# Tuning a minibinder against an AsnC/Lrp ligand-binding domain

A helix-borne phenylalanine, with a second phenylalanine beside it and a strand nearby, marks this site on the transcription regulator AsnC/Lrp ligand binding domain-containing protein from Psychrobacter sp. KH172YL61.

Target sequence: MIKQYTALLNQEALGFGLTIIANIEVESEKIHELDATRQDFENCPFVQQCYYVTGEWDFVLIFAVKSMDQYNDLTRELFFQNPNIKRFKTLVTMSKAKIGVGLAL

Starting 73-residue binder: SPYLSDKEIEKIKKRIENALIEYGVDSPEIIRDMFLAKVFEYVFENKDTEQLDDYFEKNLPEFIEEYLKRKNQ

Folding the sequences together gives this model.
């Protein structure tokens, strides 16, 4: 049985209704430093998704949080404390037009 | 944060809240903390806080207007 409905309800029922996108540029892309940065993001339970991307940004993070205050506290820990972060941009979602986990097979 | 103390952050929050109240914004805490995220981007990228007053004067009114515009759509 697919538990997709239960997972969505659990997130909203626990008050994690705020999705935030953070675009990250790193100082160094040396393999060891890049891997350490990626692991910091992967180890944060509030980072729901972490993508290594092409273009002017290096990572795109999707946060699932209870409030903007929680997000801002996380940025102090994850970005301000990490010397390999050069800059970041915060995109707060105002609505979720489509959220899919399926495949168009 | 080495760039902003907890006391400085509280002062910034109050400044944003006061401006939002003057704009007549309902439930200012969410918009306050959204703009605080923009302040954090600015402080982090520029590595100093000497021009925060200018940043607020230039960016806060535009942020409020854009938020209100998008909320109504």
């Amino acid at each position: 049985m697919i538990k997709q409905y239960t997972a969505l309800l659990n997130q909203e029922a626990l008050g994690f209704g705020l999705t935030i996108i953070a675009n990250i540029e790193v100082e160094s892309e040396k393999i060891h430093e890049l891997d350490a940065t990626r692991q910091d993001f992967e180890n944060c339970p509030f980072v729901q998704q972490c993508y290594y991307v092409t273009g002017e940004w290096d990572f795109v993070l999707i946060f699932a949080v209870k409030s903007m205050d929680q997000y801002n506290d996380l940025t102090r820990e994850l970005f301000f404390q990490n010397p390999n972060i050069k800059r970041f941009k915060t995109l707060v979602t105002m609505s979720k037009a489509k959220i899919g986990v399926g495949l168009a097979l | 944060s080495p760039y902003l103390s907890d006391k400085e952050i509280e002062k910034i929050k109050k400044r944003i809240e006061n401006a939002l109240i003057e704009y007549g914004v309902d439930s200012p805490e969410i918009i306050r903390d959204m703009f605080l995220a923009k302040v954090f981007e600015y402080v982090f990228e520029n590595k100093d806080t000497e021009q925060l007053d200018d940043y607020f004067e230039k960016n806060l009114p535009e942020f409020i207007e854009e938020y209100l515009k998008r909320k109504n759509q």

All structures here are computed, so every effect on binding is a prediction rather than a measurement. Each round mutates the baseline, the best binder so far, and only improvements carry forward.

## Round 1: p.Glu41Ala and p.Phe44Arg

On binder helix 2, Glu41 forms a salt bridge with target Lys89 and hydrogen-bonds to the Thr90 backbone. Binder Phe44 lies among target Phe79, Phe80, Ile85 and Phe88. Do these mutations make a better, worse or equivalent binder?

Prediction: A worse binder. Ala41 loses both polar links, while Arg44 reaches target backbone atoms but brings charge into a hydrophobic patch. Either change could be responsible.

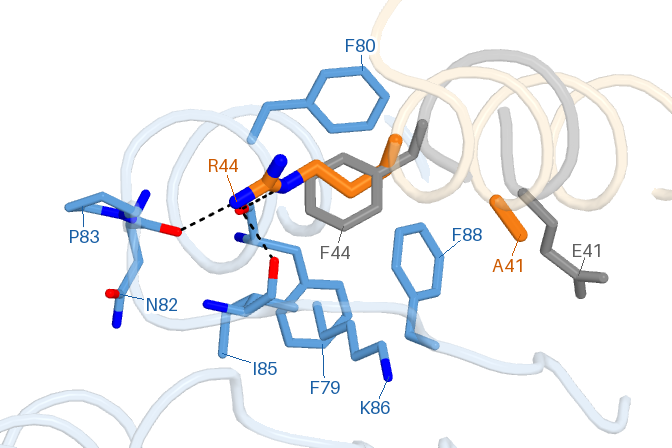
Binder p.Phe44Arg and p.Glu41Ala near target Phe79, Phe80 and Phe88, with old side chains gray, new ones orange and target residues blue. In every panel, a dashed line is a polar contact in that particular model; only those that persist from model to model count as bonds in the text.

## Round 2: p.Asp33Glu, p.Glu41Met and p.Glu45Asp

Helix 2's Asp33 touches target Met68 and Asn72, near the like-charged Asp69. Binder Glu41 and Glu45 both pair with target Lys89. Do these mutations strengthen the hold?

Prediction: No, binding gets far weaker. No reliable pose emerges, perhaps because methionine and the shorter aspartate serve that lysine poorly.

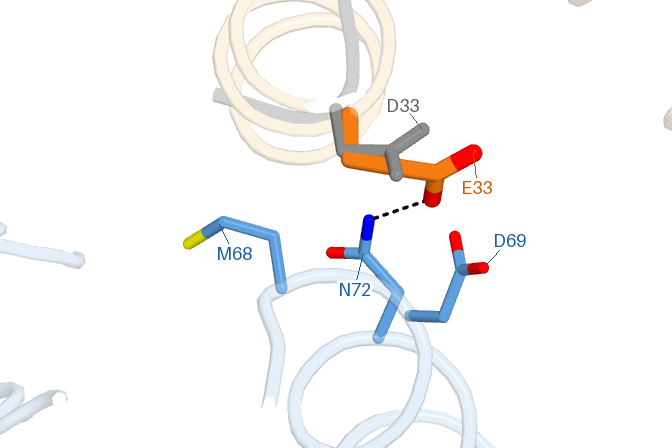
Binder p.Asp33Glu beside target Met68, Asp69 and Asn72.

## Round 3: p.Lys11Glu, p.Ile31Ala and p.Phe44Leu

Binder Lys11 (helix 1) and Ile31 (helix 2) make no lasting target contact, while Phe44 occupies the hydrophobic patch. How does affinity change?

Prediction: It probably rises, and all three mutations enter the baseline. Leu44 keeps most of the ring's contacts and may fit more comfortably, though its effect is not isolated.

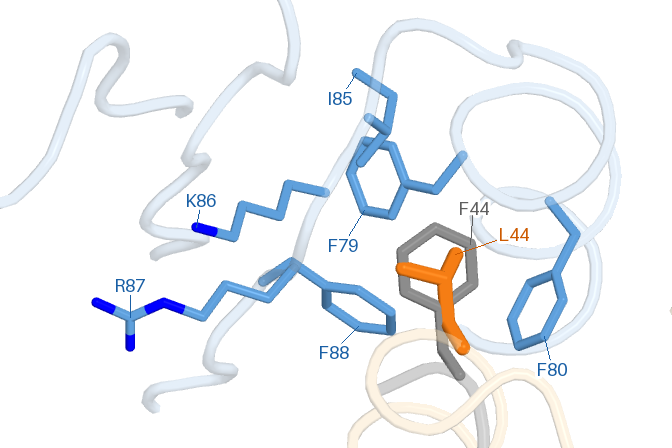
Binder p.Phe44Leu among target Phe79, Phe80, Ile85 and Phe88.

## Round 4: p.Leu36Thr and p.Leu44Phe

On helix 2, Leu36 grazes target Asn72 and Leu44 sits in the patch. Keep or toss these mutations?

Prediction: Toss; binding worsens. The contacts are essentially unchanged and offer no explanation, but together with round 3 the result suggests that leucine suits position 44 better than phenylalanine.

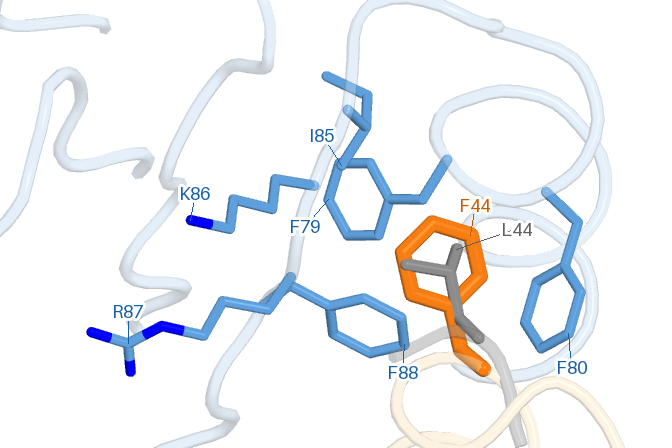
Binder p.Leu44Phe among target Phe79, Phe80, Ile85 and Phe88.

## Round 5: p.Ile30Leu and p.Phe56Met

Binder Ile30 (helix 2) brushes target Met68, and binder Phe56 (helix 3) has no consistent target partner. Is the variant better, worse or equivalent?

Prediction: A better binder, and the new baseline. Neither replacement gains a contact, so the reason is unclear.

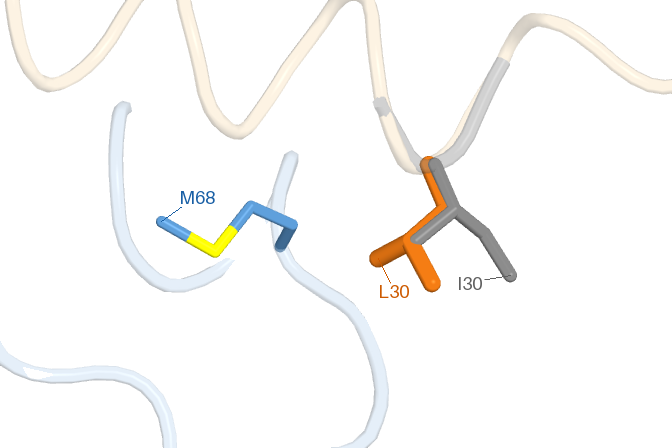
Binder p.Ile30Leu beside target Met68.

## Round 6: p.Glu41Asp and p.Glu45Asp

Binder Glu41 engages target Phe88, Lys89 and Thr90, while binder Glu45 now rests against target Arg87. Does shortening both acids strengthen the hold?

Prediction: No, binding gets far weaker. Asp41 keeps its hydrogen bonds to target Thr90 but loses the Lys89 salt bridge, suggesting that reach matters as well as charge.

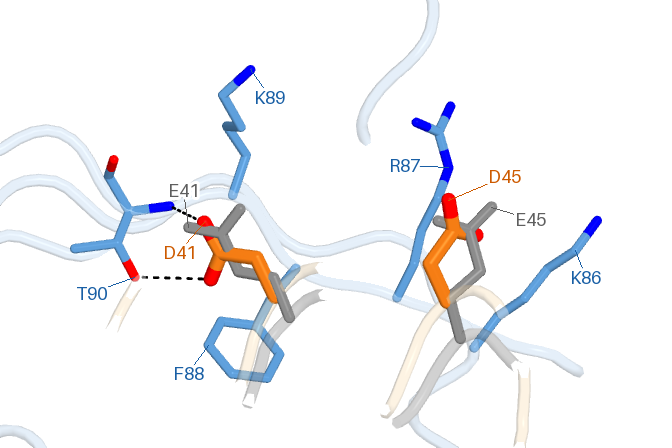
Binder p.Glu41Asp and p.Glu45Asp along target Arg87, Lys89 and Thr90.

## Round 7: p.Leu4Glu, p.Glu41Tyr and p.Lys47Tyr

In the binder's loops, Leu4 skims target Arg76 and Lys47 pairs with target Glu27. Binder Glu41 holds the target strand. What happens to affinity?

Prediction: It probably falls steeply. The binder has no dependable placement, plausibly because the tyrosines add bulk and cannot form salt bridges.

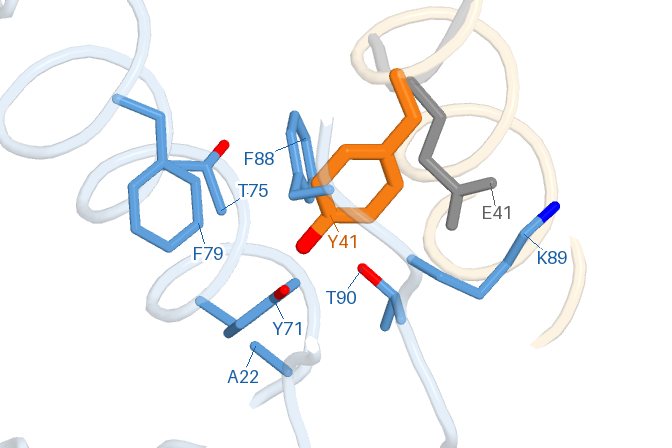
Binder p.Glu41Tyr, overlaid on the earlier pose, near target Phe88, Lys89 and Thr90.

## Round 8: p.Glu41Asp and p.Leu44Lys

Binder Glu41 pairs with target Lys89, and binder Leu44 nestles in the hydrophobic patch. Keep or toss these mutations?

Prediction: Toss; binding worsens greatly. The salt bridge disappears again. Lys44 hydrogen-bonds to the backbone of target Phe79 and Ile85, which may not repay the cost of shielding its charge from water.

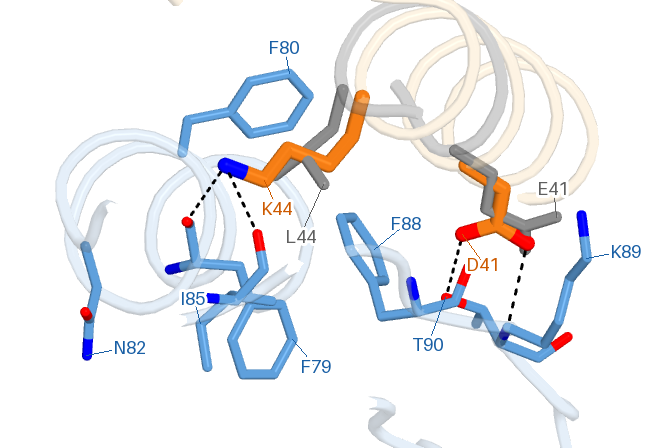
Binder p.Leu44Lys and p.Glu41Asp near target Phe79, Ile85 and Lys89.

## Round 9: p.Phe40Trp and p.Leu44Val

Helix 2's Phe40 lies against target Asn72, Arg76 and Phe80, a turn from binder Leu44 in the patch. Is the variant better, worse or equivalent?

Prediction: A far worse binder. Trp40 keeps the same partners, but Val44 loses target Phe79 and Ile85, and binder Ala37 leaves target Thr90. Valine may be too short, or tryptophan may displace the helix.

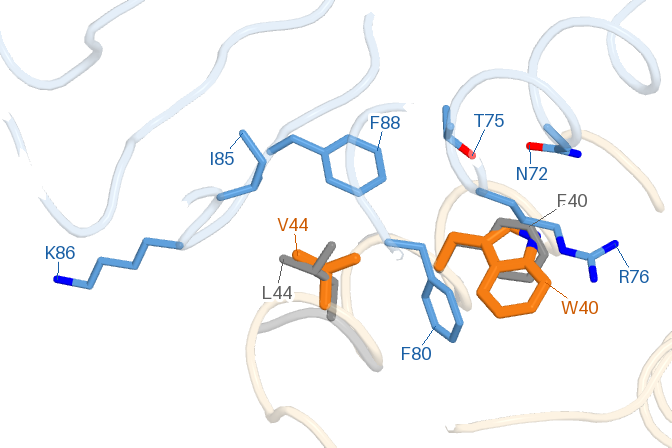
Binder p.Leu44Val and p.Phe40Trp near target Arg76, Phe80 and Phe88.

## Round 10: p.Pro2Ser, p.Lys13Glu and p.Glu41Asp

The binder's loop residue Pro2 grazes target Phe80. Its Lys13 (helix 1) and Glu41 pair with target Asp69 and Lys89, respectively. Do the mutations tighten the hold?

Prediction: No, binding gets much weaker. Both salt bridges vanish, and Glu13 sits near target Asp69, where repulsion is likely.

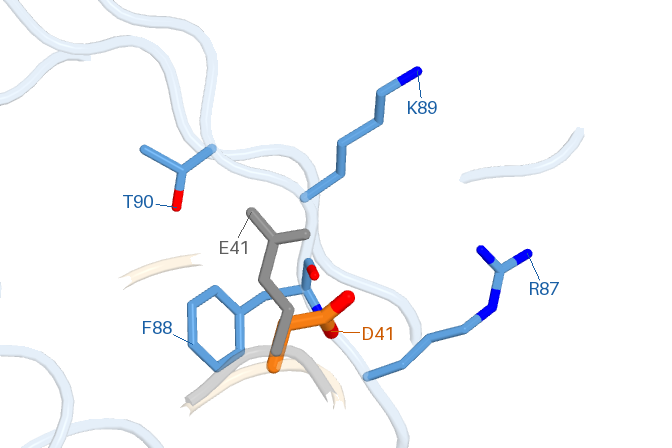
Binder p.Glu41Asp beside target Phe88, Lys89 and Thr90.

## Round 11: p.Asp33Asn, p.Ala37Phe and p.Glu45Ile

Along binder helix 2, Asp33 meets target Met68, Asp69 and Asn72, Ala37 meets target Thr90, and Glu45 meets target Arg87. How does affinity respond?

Prediction: It probably drops sharply. No convincing pose is found. One possibility is that phenylalanine cannot fit the space alanine occupies.

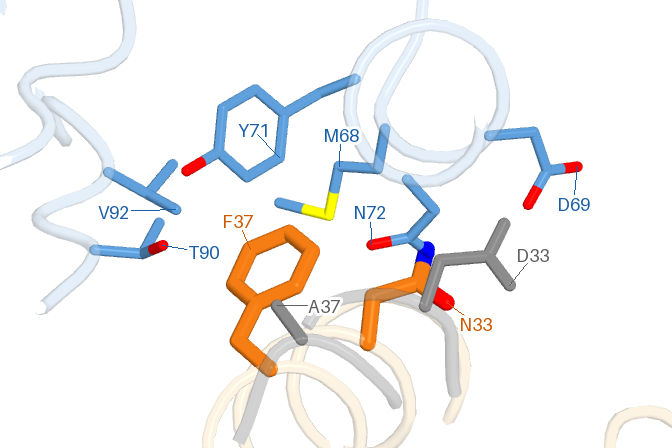
Binder p.Ala37Phe and p.Asp33Asn near target Met68, Asn72 and Thr90.

## Round 12: p.Ile9Val, p.Glu41Lys and p.Leu44Glu

Helix 1's Ile9 leans on target Arg76, while binder Glu41 and Leu44 hold the strand and patch. Keep or toss these mutations?

Prediction: Toss; binding worsens severely. The pose is uncertain, but the old arrangement would put Lys41 near target Lys89 and an acid in the hydrophobic patch, both probably unfavorable.

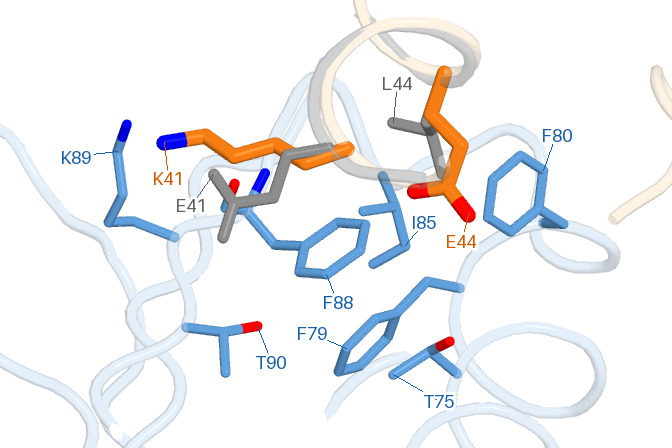
Binder p.Leu44Glu and p.Glu41Lys, overlaid on the earlier pose, near target Phe80, Phe88 and Lys89.

## Round 13: p.Ser1Asp, p.Ala37Tyr and p.Glu45Pro

The binder's terminal Ser1 brushes target Arg76 and Phe80. Its Ala37 and Glu45 touch target Thr90 and Arg87, respectively. Is the variant better, worse or equivalent?

Prediction: A far worse binder, with no trustworthy pose. Tyrosine may crowd the interface, and proline may distort helix 2.

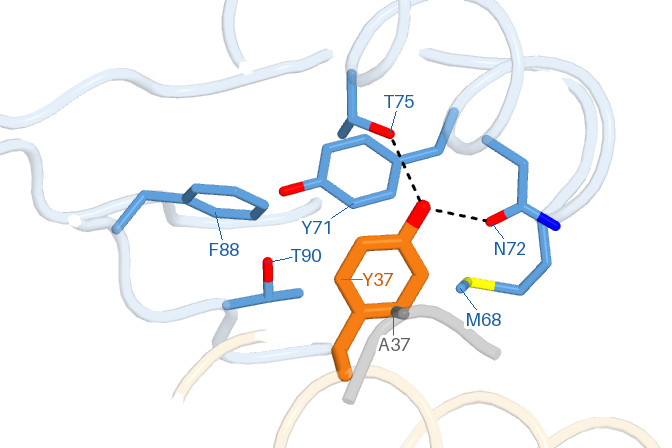
Binder p.Ala37Tyr near target Tyr71, Asn72 and Thr90.

## Round 14: p.Leu4Gln, p.Ile9Arg and p.Glu41Met

Binder Ile9 and, faintly, Leu4 touch target Arg76, while binder Glu41 pairs with target Lys89. Do the mutations strengthen binding?

Prediction: No, it gets far weaker. The binder cannot be placed reliably. Arg9 might repel target Arg76, and methionine lacks glutamate's charge.

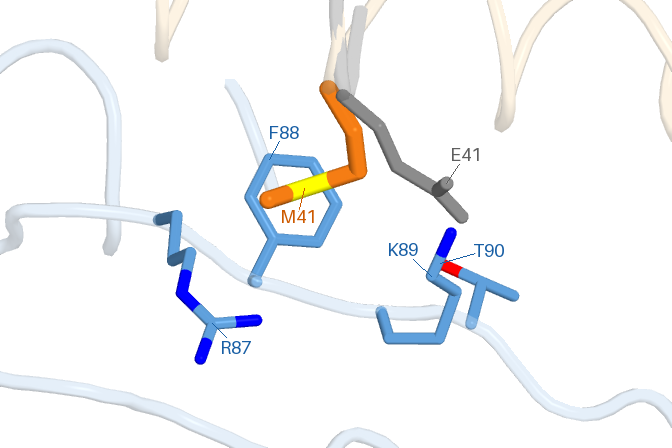
Binder p.Glu41Met, overlaid on the earlier pose, beside target Phe88, Lys89 and Thr90.

## Round 15: p.Asp33Gly and p.Lys47Arg

Binder Asp33 touches target Met68 and Asp69, and its backbone hydrogen-bonds to target Asn72. Binder Lys47 pairs with target Glu27. How does affinity change?

Prediction: It probably rises, and both mutations join the baseline. Gly33 keeps the backbone bond, while Arg47 keeps the salt bridge and adds a hydrogen bond to the target Ile85 backbone. Binder Arg32 now pairs with target Asp69, and binder Leu30 settles against target Met68. Relieved repulsion and the added contacts may both contribute.

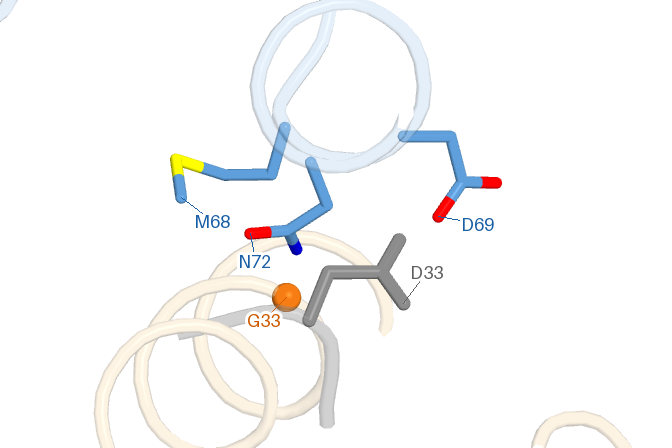
Binder p.Asp33Gly beside target Met68, Asp69 and Asn72.

## Round 16: p.Ile9Thr, p.Leu30Ile and p.Glu41Thr

Binder Ile9, Leu30 and Glu41 contact the target's Arg76, Met68 and strand, respectively. Keep or toss these mutations?

Prediction: Toss; binding worsens greatly. Thr9 hardly reaches target Arg76, Ile30 shifts to target Leu18, and Thr41 bonds to the target Phe88 backbone but loses Lys89 and Thr90. Shorter reach probably contributes.

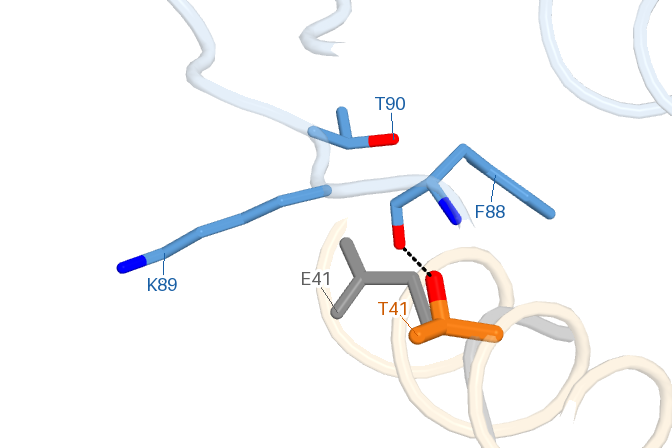
Binder p.Glu41Thr beside target Phe88, Lys89 and Thr90.

## The resulting design

The best design comes from round 15 and carries p.Lys11Glu, p.Ile30Leu, p.Ile31Ala, p.Asp33Gly, p.Phe44Leu, p.Lys47Arg and p.Phe56Met. It is predicted to bind far better than the start, with a confidently modelled interface.

Final sequence: SPYLSDKEIEEIKKRIENALIEYGVDSPELARGMFLAKVFEYVLENRDTEQLDDYMEKNLPEFIEEYLKRKNQ

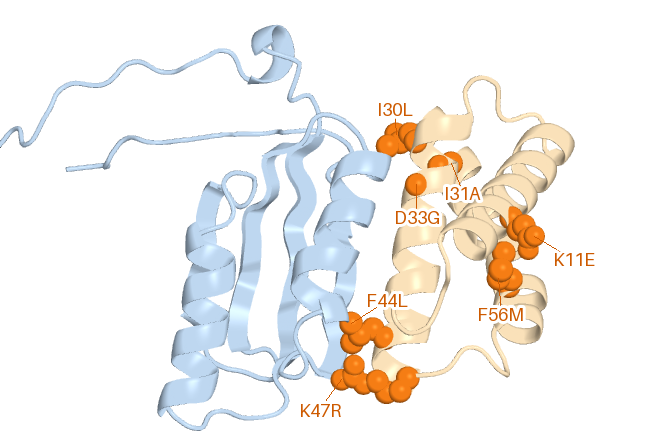
The final complex, with the target pale blue, the binder pale orange and side chains that differ from the start as orange spheres.

## What this target wants

Mutations always came in groups, so preferences at single positions are inferences. The predictions favor an interface built on binder helix 2, with a glutamate at 41 long enough to reach both target Lys89 and Thr90. Every variant replacing it fares worse. They also favor leucine at 44 for the hydrophobic patch, phenylalanine at 40 against target Phe80, and small residues at 33 and 37.

Around that core, they favor complementary charges: binder Asp6 for target Arg76, binder Lys13 and Arg32 for target Asp69, and binder Arg47 for target Glu27. They argue against bulk at 37, a charged or shorter side chain at 44, and acids facing target Asp69.